# Designing a minibinder against a DinB family protein

The target is a DinB family protein from Mucilaginibacter. Its site is a largely hydrophobic helical stretch with adjoining loops, where backbone groups can offer hydrogen bonds.

Target sequence: MKIPPTRKAIDEALDTYRALLDTIPDDQFDITPRDGSWSYAEVYSHILQATIGSTIAAERCANGTCGSTREGLTLVGRLALSLNYMPKVKATAEGAKIPVKKLTKEEARNLLIKCRGRLDTITDKIKDAPPHSKFKHSRFGMMNAAQWFKFILVHLKHHLRQVDRISSKLA

Starting 64-residue binder: SRLDRRILPLQKEAAAQAKKDGMTFIQFAHYLMALAKKKGLDFADVFKYIMKNEKEMAKLVKGI

Structure prediction before any mutation:
């Protein structure tokens, strides 16, 4: 994994989420679809919390404050990170540990800024992070700093596909 | 399954290439994903097939 191209792709994904706040109708942003899936506001809550949490995990691994282990990725983790793709699965099974809420657009904008600041803090630390310093992800297994950084990209792009589907559920 | 019938010939082709090139399992899986995409198969379906069939697929390239 190359850090500068990956950081650029993360920034592009965040820019897409930011721009969508200007195009999603204000009166639709917090509407729960009839099928009970997440509103836009709840998807934003999830991806922004998960991004910040992933930057914390990556930083702890880079600083050596994670446990050291040879335990690695699960099969789903190996495939998803190498393909830059996660298939649609039951939403939020792994994110159920941190509850989502219906953010306002202003709260989402503020958290997007926080995500960017966190990424600025940690990006230069990833290259030299100890490869056996790892933090557990419930589905992807034991991940080091570089793998947590890559996960941010894969996870952001996964939920962009979810966001694209919400408009048809509200129509 | 109907999906399995469409994937199995592609899996056989990909396994032959994987043996020829000494591919890792992940490289083999990537190759299969690429062949399946050319045939119009849904990316998510093939990903799930690989997850379900890892052990059988690994046997196809283990002949070292």
């Amino acid at each position: 994994m190359k850090i500068p191209p990956t950081r650029k792709a993360i920034d592009e994904a965040l820019d897409t989420y930011r721009a969508l706040l200007d195009t999603i109708p204000d009166d639709q942003f917090d509407i729960t679809p009839r099928d009970g899936s997440w509103s836009y506001a709840e998807v934003y809550s999830h991806i922004l919390q998960a991004t910040i949490g992933s930057t914390i995990a990556a930083e702890r691994c880079a600083n050596g404050t994670c446990g050291s282990t040879r335990e690695g990725l699960t099969l789903v983790g190996r495939l998803a990170l190498s393909l830059n793709y996660m298939p649609k699965v039951k939403a939020t099974a792994e994110g159920a540990k941190i509850p989502v809420k219906k953010l306002t657009k202003e709260e989402a904008r503020n958290l997007l800024i926080k995500c960017r600041g966190r990424l600025d803090t940690i990006t230069d630390k990833i290259k030299d992070a100890p490869p056996h310093s790892k933090f557990k992800h419930s589905r992807f297994g034991m991940m080091n700093a570089a793998q947590w950084f890559k996960f941010i990209l894969v996870h952001l792009k996964h939920h962009l596909r979810q966001v694209d589907r919400i408009s048809s559920k509200l129509a | 399954s109907r999906l399995d019938r469409r994937i199995l010939p592609l899996q056989k082709e990909a396994a032959a290439q994987a043996k020829k090139d000494g591919m890792t399992f992940i490289q083999f899986a990537h190759y299969l994903m690429a062949l399946a995409k050319k045939k119009g198969l849904d990316f998510a379906d093939v990903f799930k097939y690989i997850m379900k069939n890892e052990k059988e697929m690994a046997k196809l390239v283990k002949g070292i």

All structures and binding effects here are computed, not observed in experiments.

At the start, binder helix 2 sets Ile26, His30 and Met33 against target Arg78, Leu79, Ser82 and Leu83. Binder helix 3 lays Phe43, Phe47, Met51 and Glu54 along the target from Leu75 to Pro87. Throughout, residues numbered above 64 are the target's and the rest are the binder's. Each variant is compared with the baseline, the best design so far.

## Ala44Trp and Met51Tyr

Are these helix 3 mutations tolerated without loss of affinity?

Result: No, predicted affinity falls sharply. Ala44 only grazes target Tyr85 and Pro87, while Met51 rests against Leu75, Val76 and Leu79. The variant has no reliable pose, perhaps because the bulky rings are hard to accommodate. The baseline stays.

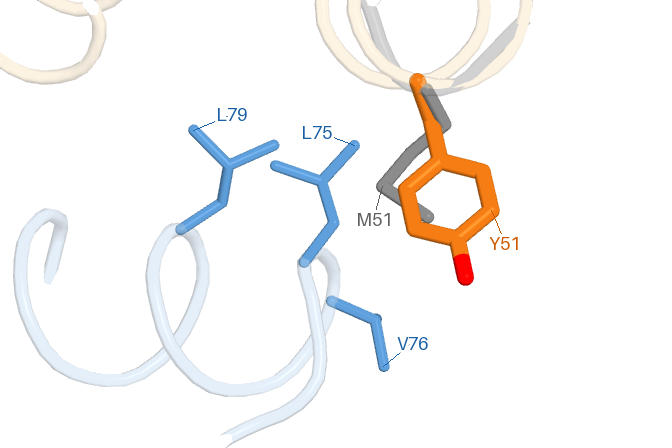
Met51Tyr overlaid on the earlier pose, with the old side chain gray, the new orange, and target Leu75, Val76 and Leu79 blue. Here and below, any dashes link polar atoms that lie close in one sampled model; the text goes by what most predictions agree on, which may be fewer bonds.

## Phe25His and Met33Ile

How do these helix 2 mutations affect binding?

Result: Unfavourably: predicted binding suffers, and neither is kept. His25 meets target Leu75 more fully than phenylalanine does, but Ile33 only brushes Leu79 and Leu83, whereas methionine sits against Leu83. The shorter, branched side chain may lack reach, though neighbouring contacts also rearrange.

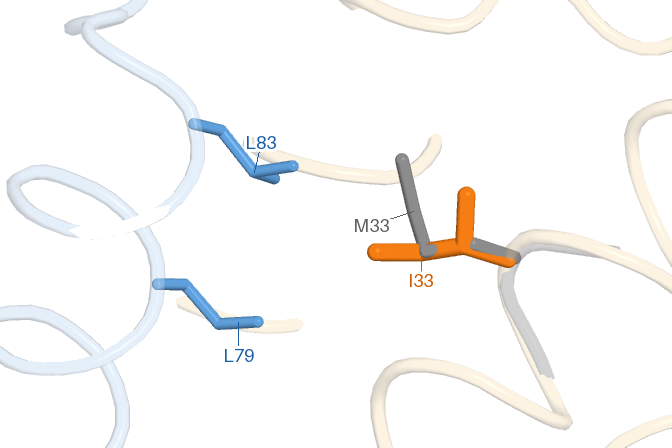
Met33Ile near target Leu79 and Leu83, with the old binder overlaid on the new pose.

## His30Glu and Ile50Val

Would this pair make the binder worse or better?

Result: Worse, in the prediction, so the baseline stands. On helix 2, Glu30 keeps histidine's hydrogen bond to target Ser82 but loses the packing against it. On helix 3, Val50 firms up a marginal contact with Leu79. These modest changes do not clearly explain the decline.

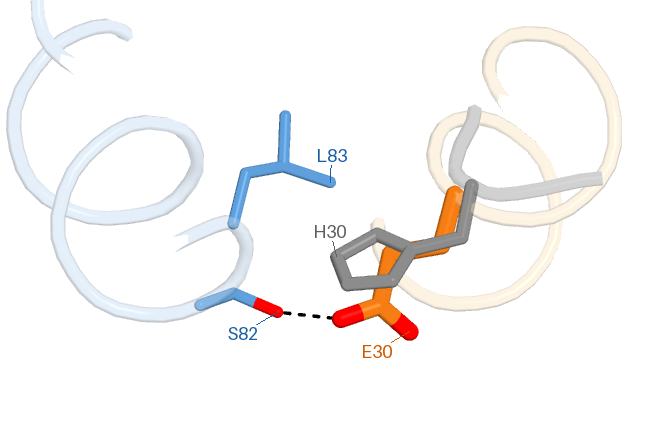
His30Glu beside target Ser82 and Leu83.

## Phe25Ile and Ile26Val

Is this helix 2 variant going to bind worse?

Result: Yes, it is predicted to bind far worse and is dropped. Ile25 makes fuller contact with target Leu75, while the smaller Val26 keeps Arg78 but gives up Leu79. Binder Met51 also trades Leu75 for Pro87, so the cost may be spread across the interface.

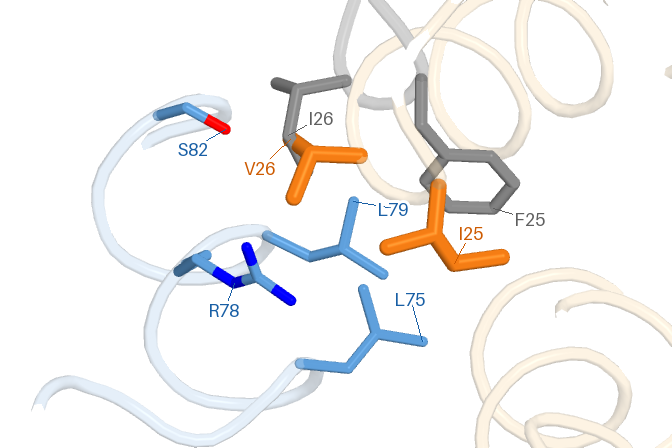
Ile26Val and Phe25Ile with target Leu75, Arg78, Leu79 and Ser82.

## His30Leu and Phe47Met

Should we worry that these mutations might wreck binding?

Result: Yes, binding is predicted to worsen greatly, and both are discarded. Leu30 cannot make histidine's hydrogen bond to target Ser82. Phe47 spans a broad hydrophobic patch, of which Met47 misses Val76 and Ala80. A flexible chain probably fills this space less well than a ring.

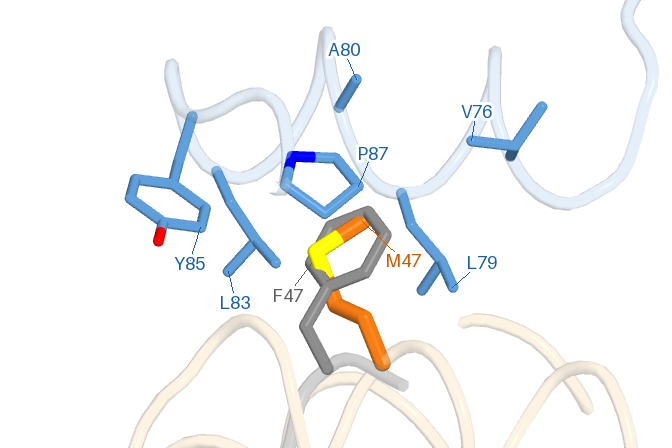
Phe47Met among target Val76, Leu79, Ala80, Leu83, Tyr85 and Pro87.

## Phe43Leu and Met51Phe

Does affinity survive these helix 3 mutations?

Result: No, the predicted loss is large, and the baseline holds. Phe43 lies against target Tyr85, and Met51 against Leu75, Val76 and Leu79, but the variant cannot be placed with confidence. A ring at position 51 is again suspect, though never tested alone.

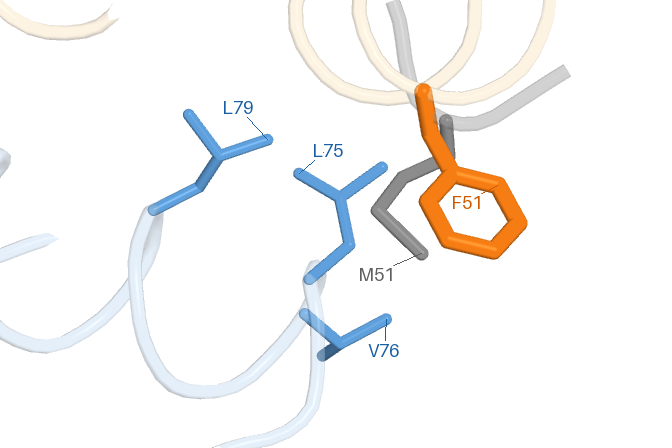
Met51Phe beside target Leu75, Val76 and Leu79.

## Lys48Arg and Glu54Asp

What effect do these helix 3 mutations have on binding?

Result: A very favourable one: predicted binding improves greatly, and this becomes the baseline. Where lysine only skims the target loop, Arg48 rests on Pro87 and hydrogen-bonds to the Lys88 backbone. Asp54 keeps the Leu75 contact, reaches Thr74 and hydrogen-bonds to the backbone of Leu75 and Val76. These bonds plausibly anchor both ends of the site.

The pose also shifts. Binder Phe25 gains target Arg78, Leu79 and Ser82, while Ile26 leaves Leu79 and His30 leaves Ser82.

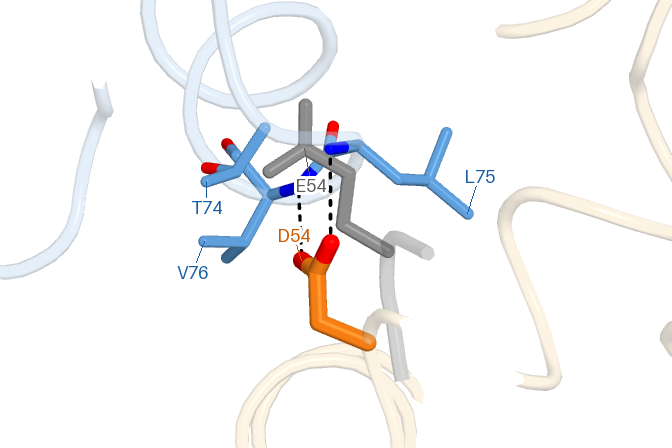
Glu54Asp near target Thr74, Leu75 and Val76, with the old binder overlaid on the new pose.

## Ala29Asp and Asp54Phe

Would these mutations weaken binding or strengthen it?

Result: They are predicted to weaken it severely and are dropped. No dependable pose emerges. Ala29, on helix 2, touches target Leu83, probably a poor neighbour for a charge, and phenylalanine cannot replace the hydrogen bonds of Asp54.

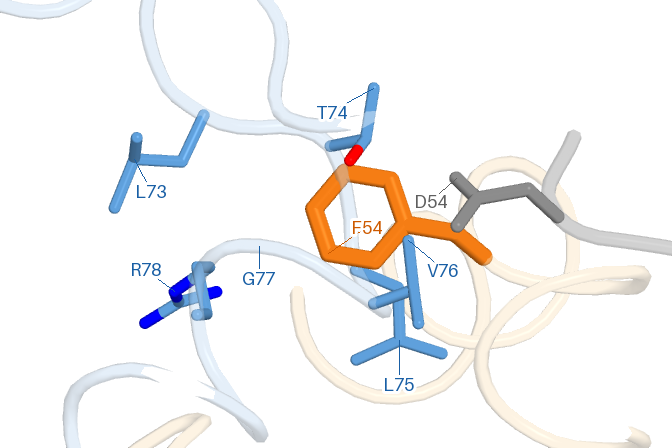
Asp54Phe overlaid on the earlier pose, beside target Leu73 through Arg78.

## His30Arg and Phe47Arg

Will this variant bind the target worse?

Result: Yes, far worse by prediction, so the baseline remains. His30 contacts target Leu83, and Phe47 nestles among Val76, Ala80, Tyr85 and Pro87. The variant's placement is uncertain, but burying arginine's charge in that nonpolar patch is likely costly.

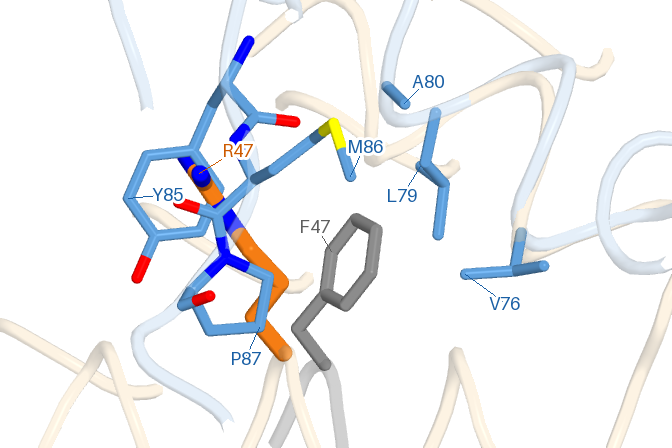
Phe47Arg overlaid on the earlier pose, with target Val76, Leu79, Ala80 and Tyr85 through Pro87.

## Phe43Asn and Asp54Met

Is there reason to fear for binding here?

Result: Yes, modelled binding deteriorates sharply, and neither mutation is kept. No trustworthy pose is found. Small, polar asparagine is presumably a poor substitute for Phe43 against target Leu83 and Tyr85, and methionine lacks the carboxylate with which Asp54 holds the target backbone.

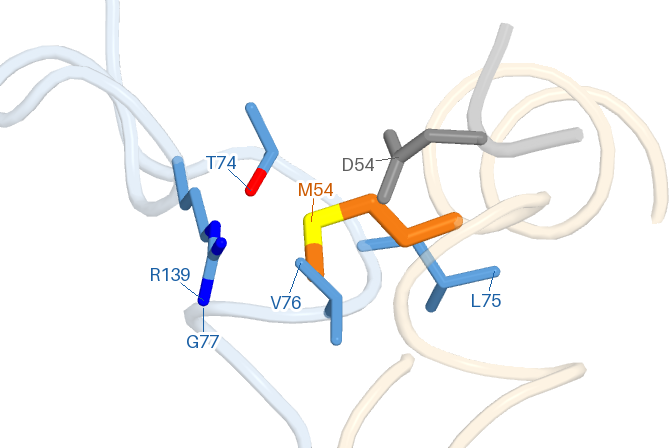
Asp54Met overlaid on the earlier pose, near target Thr74 through Gly77 and Arg139.

## Ile26Asp and Met33Arg

Can helix 2 take these charges without losing affinity?

Result: Yes, predicted affinity even improves, and both join the baseline. Ile26 hardly reaches target Ser82, whereas Asp26 hydrogen-bonds to it. Met33 by now only grazes Leu83, while Arg33 lies against it, probably using its long hydrocarbon stem. Either mutation could supply the gain.

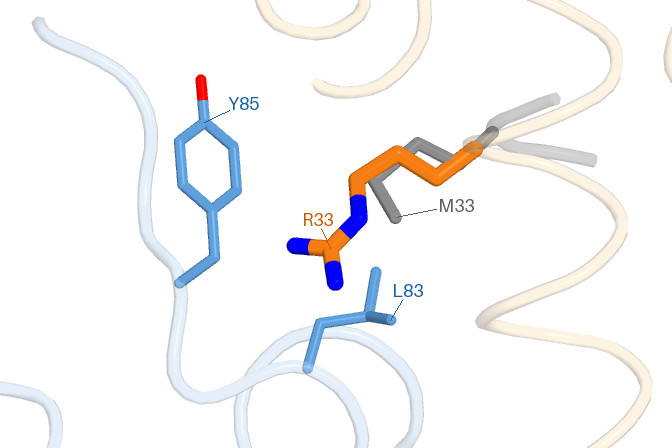
Met33Arg beside target Leu83 and Tyr85.

## Phe25Tyr and Arg48Leu

How does binding respond to this pair?

Result: Unfavourably: computed binding weakens, and the baseline stays. Tyr25 keeps target Leu75, Arg78 and Leu79 but loses Ser82. Leu48 still touches Pro87 but cannot hydrogen-bond to the Lys88 backbone, and binder Asp54 loses its bond to Val76. Looser anchoring may be responsible.

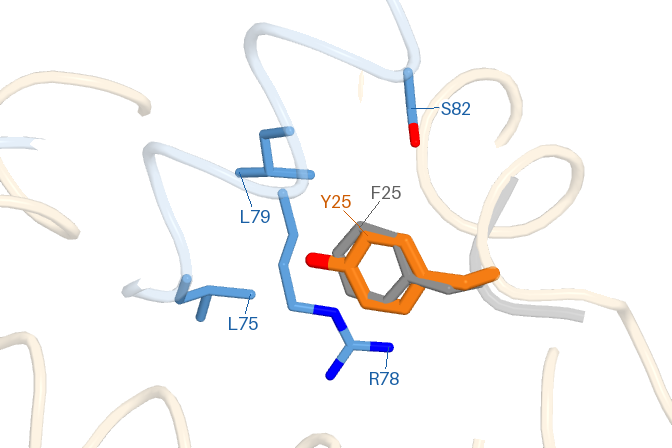
Phe25Tyr with target Leu75, Arg78, Leu79 and Ser82.

## Arg33Phe and Met51Ile

Would binding be better or worse with these mutations?

Result: Worse, as modelled, so both are set aside. Phe33 contacts target Leu83 as arginine does, while Ile51 keeps Val76 and swaps Val89 for Pro87. Binder Phe47 loses its Val76 contact and Asp54 its Val76 hydrogen bond, suggesting that helix 3 sits less snugly.

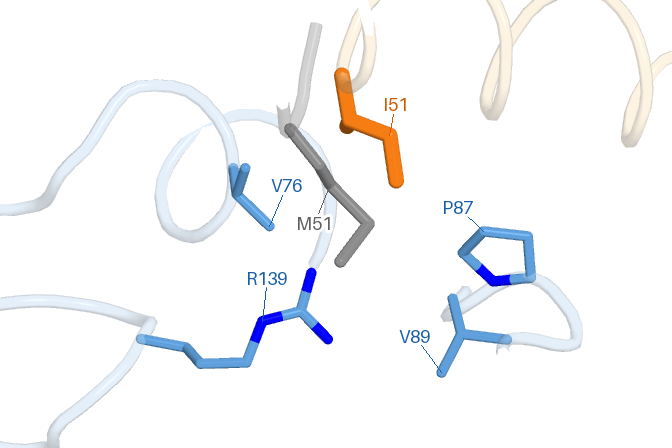
Met51Ile with target Val76, Pro87, Val89 and Arg139.

## Gln11Ser and Asp54Glu

Is this variant going to bind less well?

Result: No, it is predicted to bind better and becomes the baseline. On helix 1, Gln11 brushes target Leu75, while Ser11 makes no lasting contact. Glu54 keeps aspartate's bonds to the target backbone and adds one to Thr74. The starting design's glutamate lacks these bonds, so its longer reach may pay off only in the shifted pose.

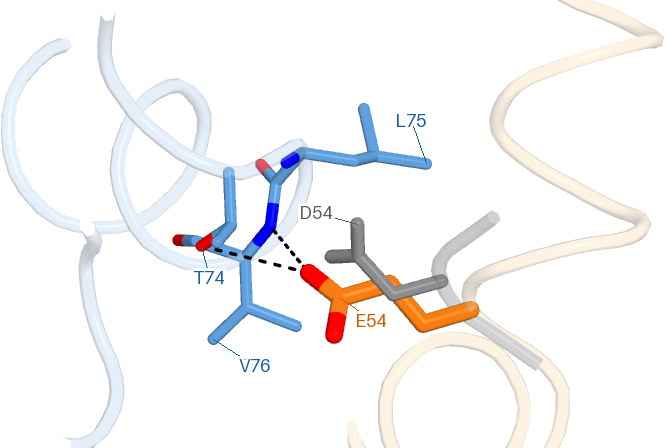
Asp54Glu beside target Thr74, Leu75 and Val76.

## Asp26Ser and Ala29Ser

Should these serines on helix 2 worry us?

Result: No, predicted binding is about the same, and the baseline is retained. Ser26 loses aspartate's hydrogen bond to target Ser82, while Ser29 touches Leu83 as alanine does. That bond may therefore be dispensable, unless Ser29 compensates.

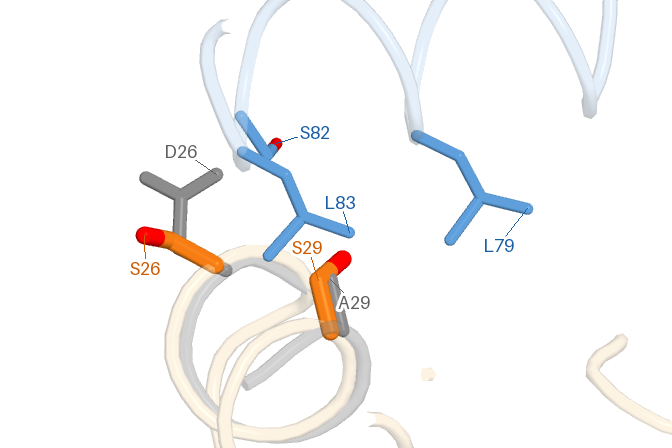
Ala29Ser and Asp26Ser with target Leu79, Ser82 and Leu83.

## Phe25Ile and Arg48Tyr

Is this pair tolerated with affinity intact?

Result: No, predicted affinity drops, and neither is adopted. Ile25 retains target Arg78 but misses Leu75 and Leu79, which the ring covers. Tyr48 has no stable contact, forfeiting arginine's hold on Pro87 and Lys88. Both losses could matter.

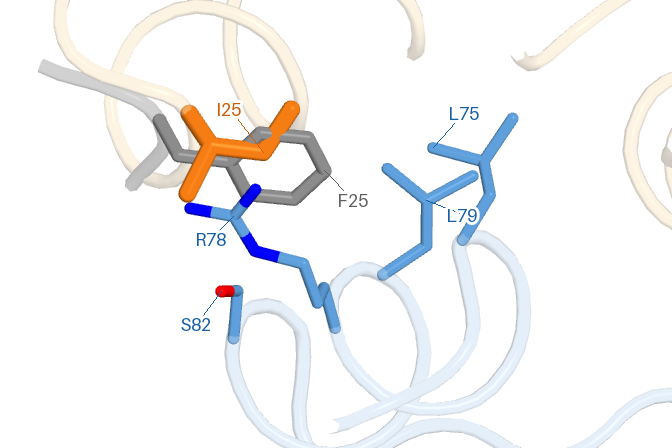
Phe25Ile with target Leu75, Arg78, Leu79 and Ser82.

## Arg33Leu and Ala58Met

What do these mutations do to binding?

Result: Predicted binding suffers, leaving the baseline in place. Leu33 preserves the contact with target Leu83, and Met58, on helix 3, reaches Leu75 better than alanine. However, binder Met51 loses Pro87 and Glu54 its bond to Thr74, which may outweigh the added packing.

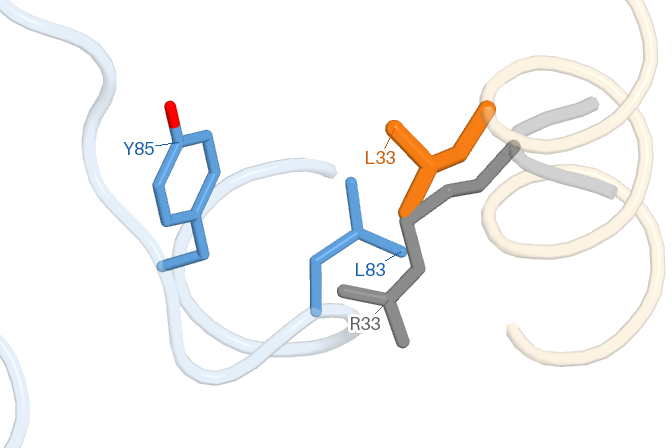
Arg33Leu beside target Leu83 and Tyr85.

## Phe43Pro and Phe47Tyr

Would these helix 3 mutations help binding or hinder it?

Result: They are expected to hinder it and are not kept. Pro43 abandons target Leu83 and Tyr85, and proline can also distort a helix. Tyr47 loses Tyr85 but hydrogen-bonds to the backbone of Val76 and Ala80, so its own effect is unresolved.

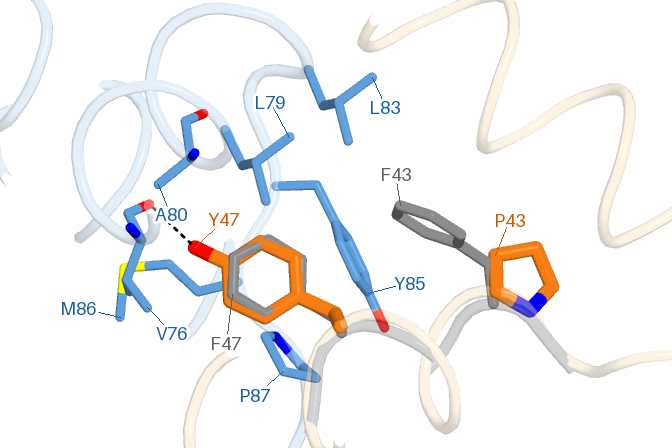
Phe47Tyr and Phe43Pro among target Val76, Leu79, Ala80, Leu83 and Tyr85 through Pro87.

## Arg33Trp and Ala44Phe

Will this variant bind more weakly?

Result: Yes, by prediction, so the baseline stands. Trp33 adds target Tyr85 to the Leu83 contact, Phe44 presses on Pro87, and binder Glu54 gains a salt bridge with Arg139. Yet Arg48 loses both Pro87 and the Lys88 backbone, possibly displaced by the ring one helical turn away.

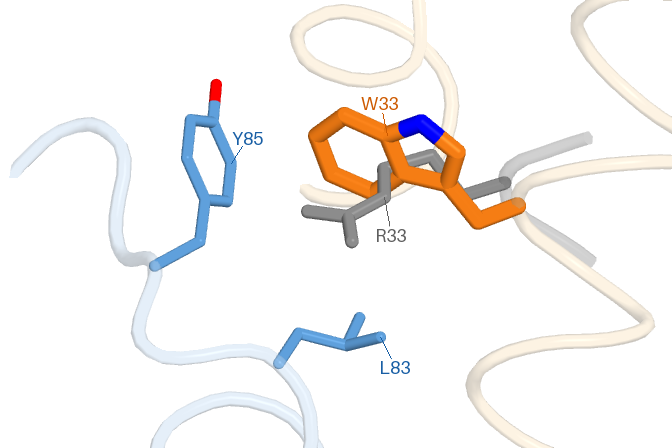
Arg33Trp beside target Leu83 and Tyr85.

## What this target wants

The best design carries Gln11Ser, Ile26Asp, Met33Arg and Lys48Arg, with position 54 back to glutamate. Its interface is confidently modelled, and its predicted binding is far better than at the start.

Final sequence: SRLDRRILPLSKEAAAQAKKDGMTFDQFAHYLRALAKKKGLDFADVFRYIMKNEKEMAKLVKGI

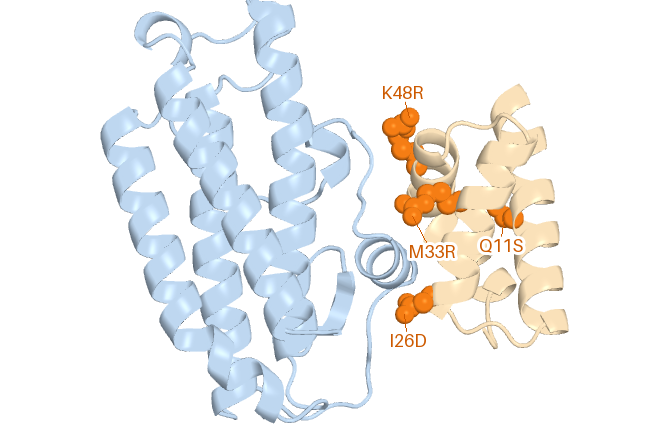
The final complex, with the target pale blue, the binder pale orange and side chains that differ from the start as orange spheres.

The predictions favor a hydrophobic centre with hydrogen bonds at both ends. In the centre, Phe47 covers target Val76, Leu79, Ala80, Tyr85 and Pro87, supported by the rings of Phe25 and Phe43 and a flexible Met51. At the ends, Arg48 holds the target's Lys88 backbone, and a carboxylate at 54 holds that of Leu75 and Val76. Along target Ser82 and Leu83, they favor a small polar residue at 26, a small one at 29, histidine at 30 and arginine at 33.

Because the mutations come in pairs, individual blame remains an inference. Still, the predictions argue against rings at 51, bulk at 44, charge at 29 or 47, losing the ring at 43, and hydrophobic replacements at 33, 48 or 54.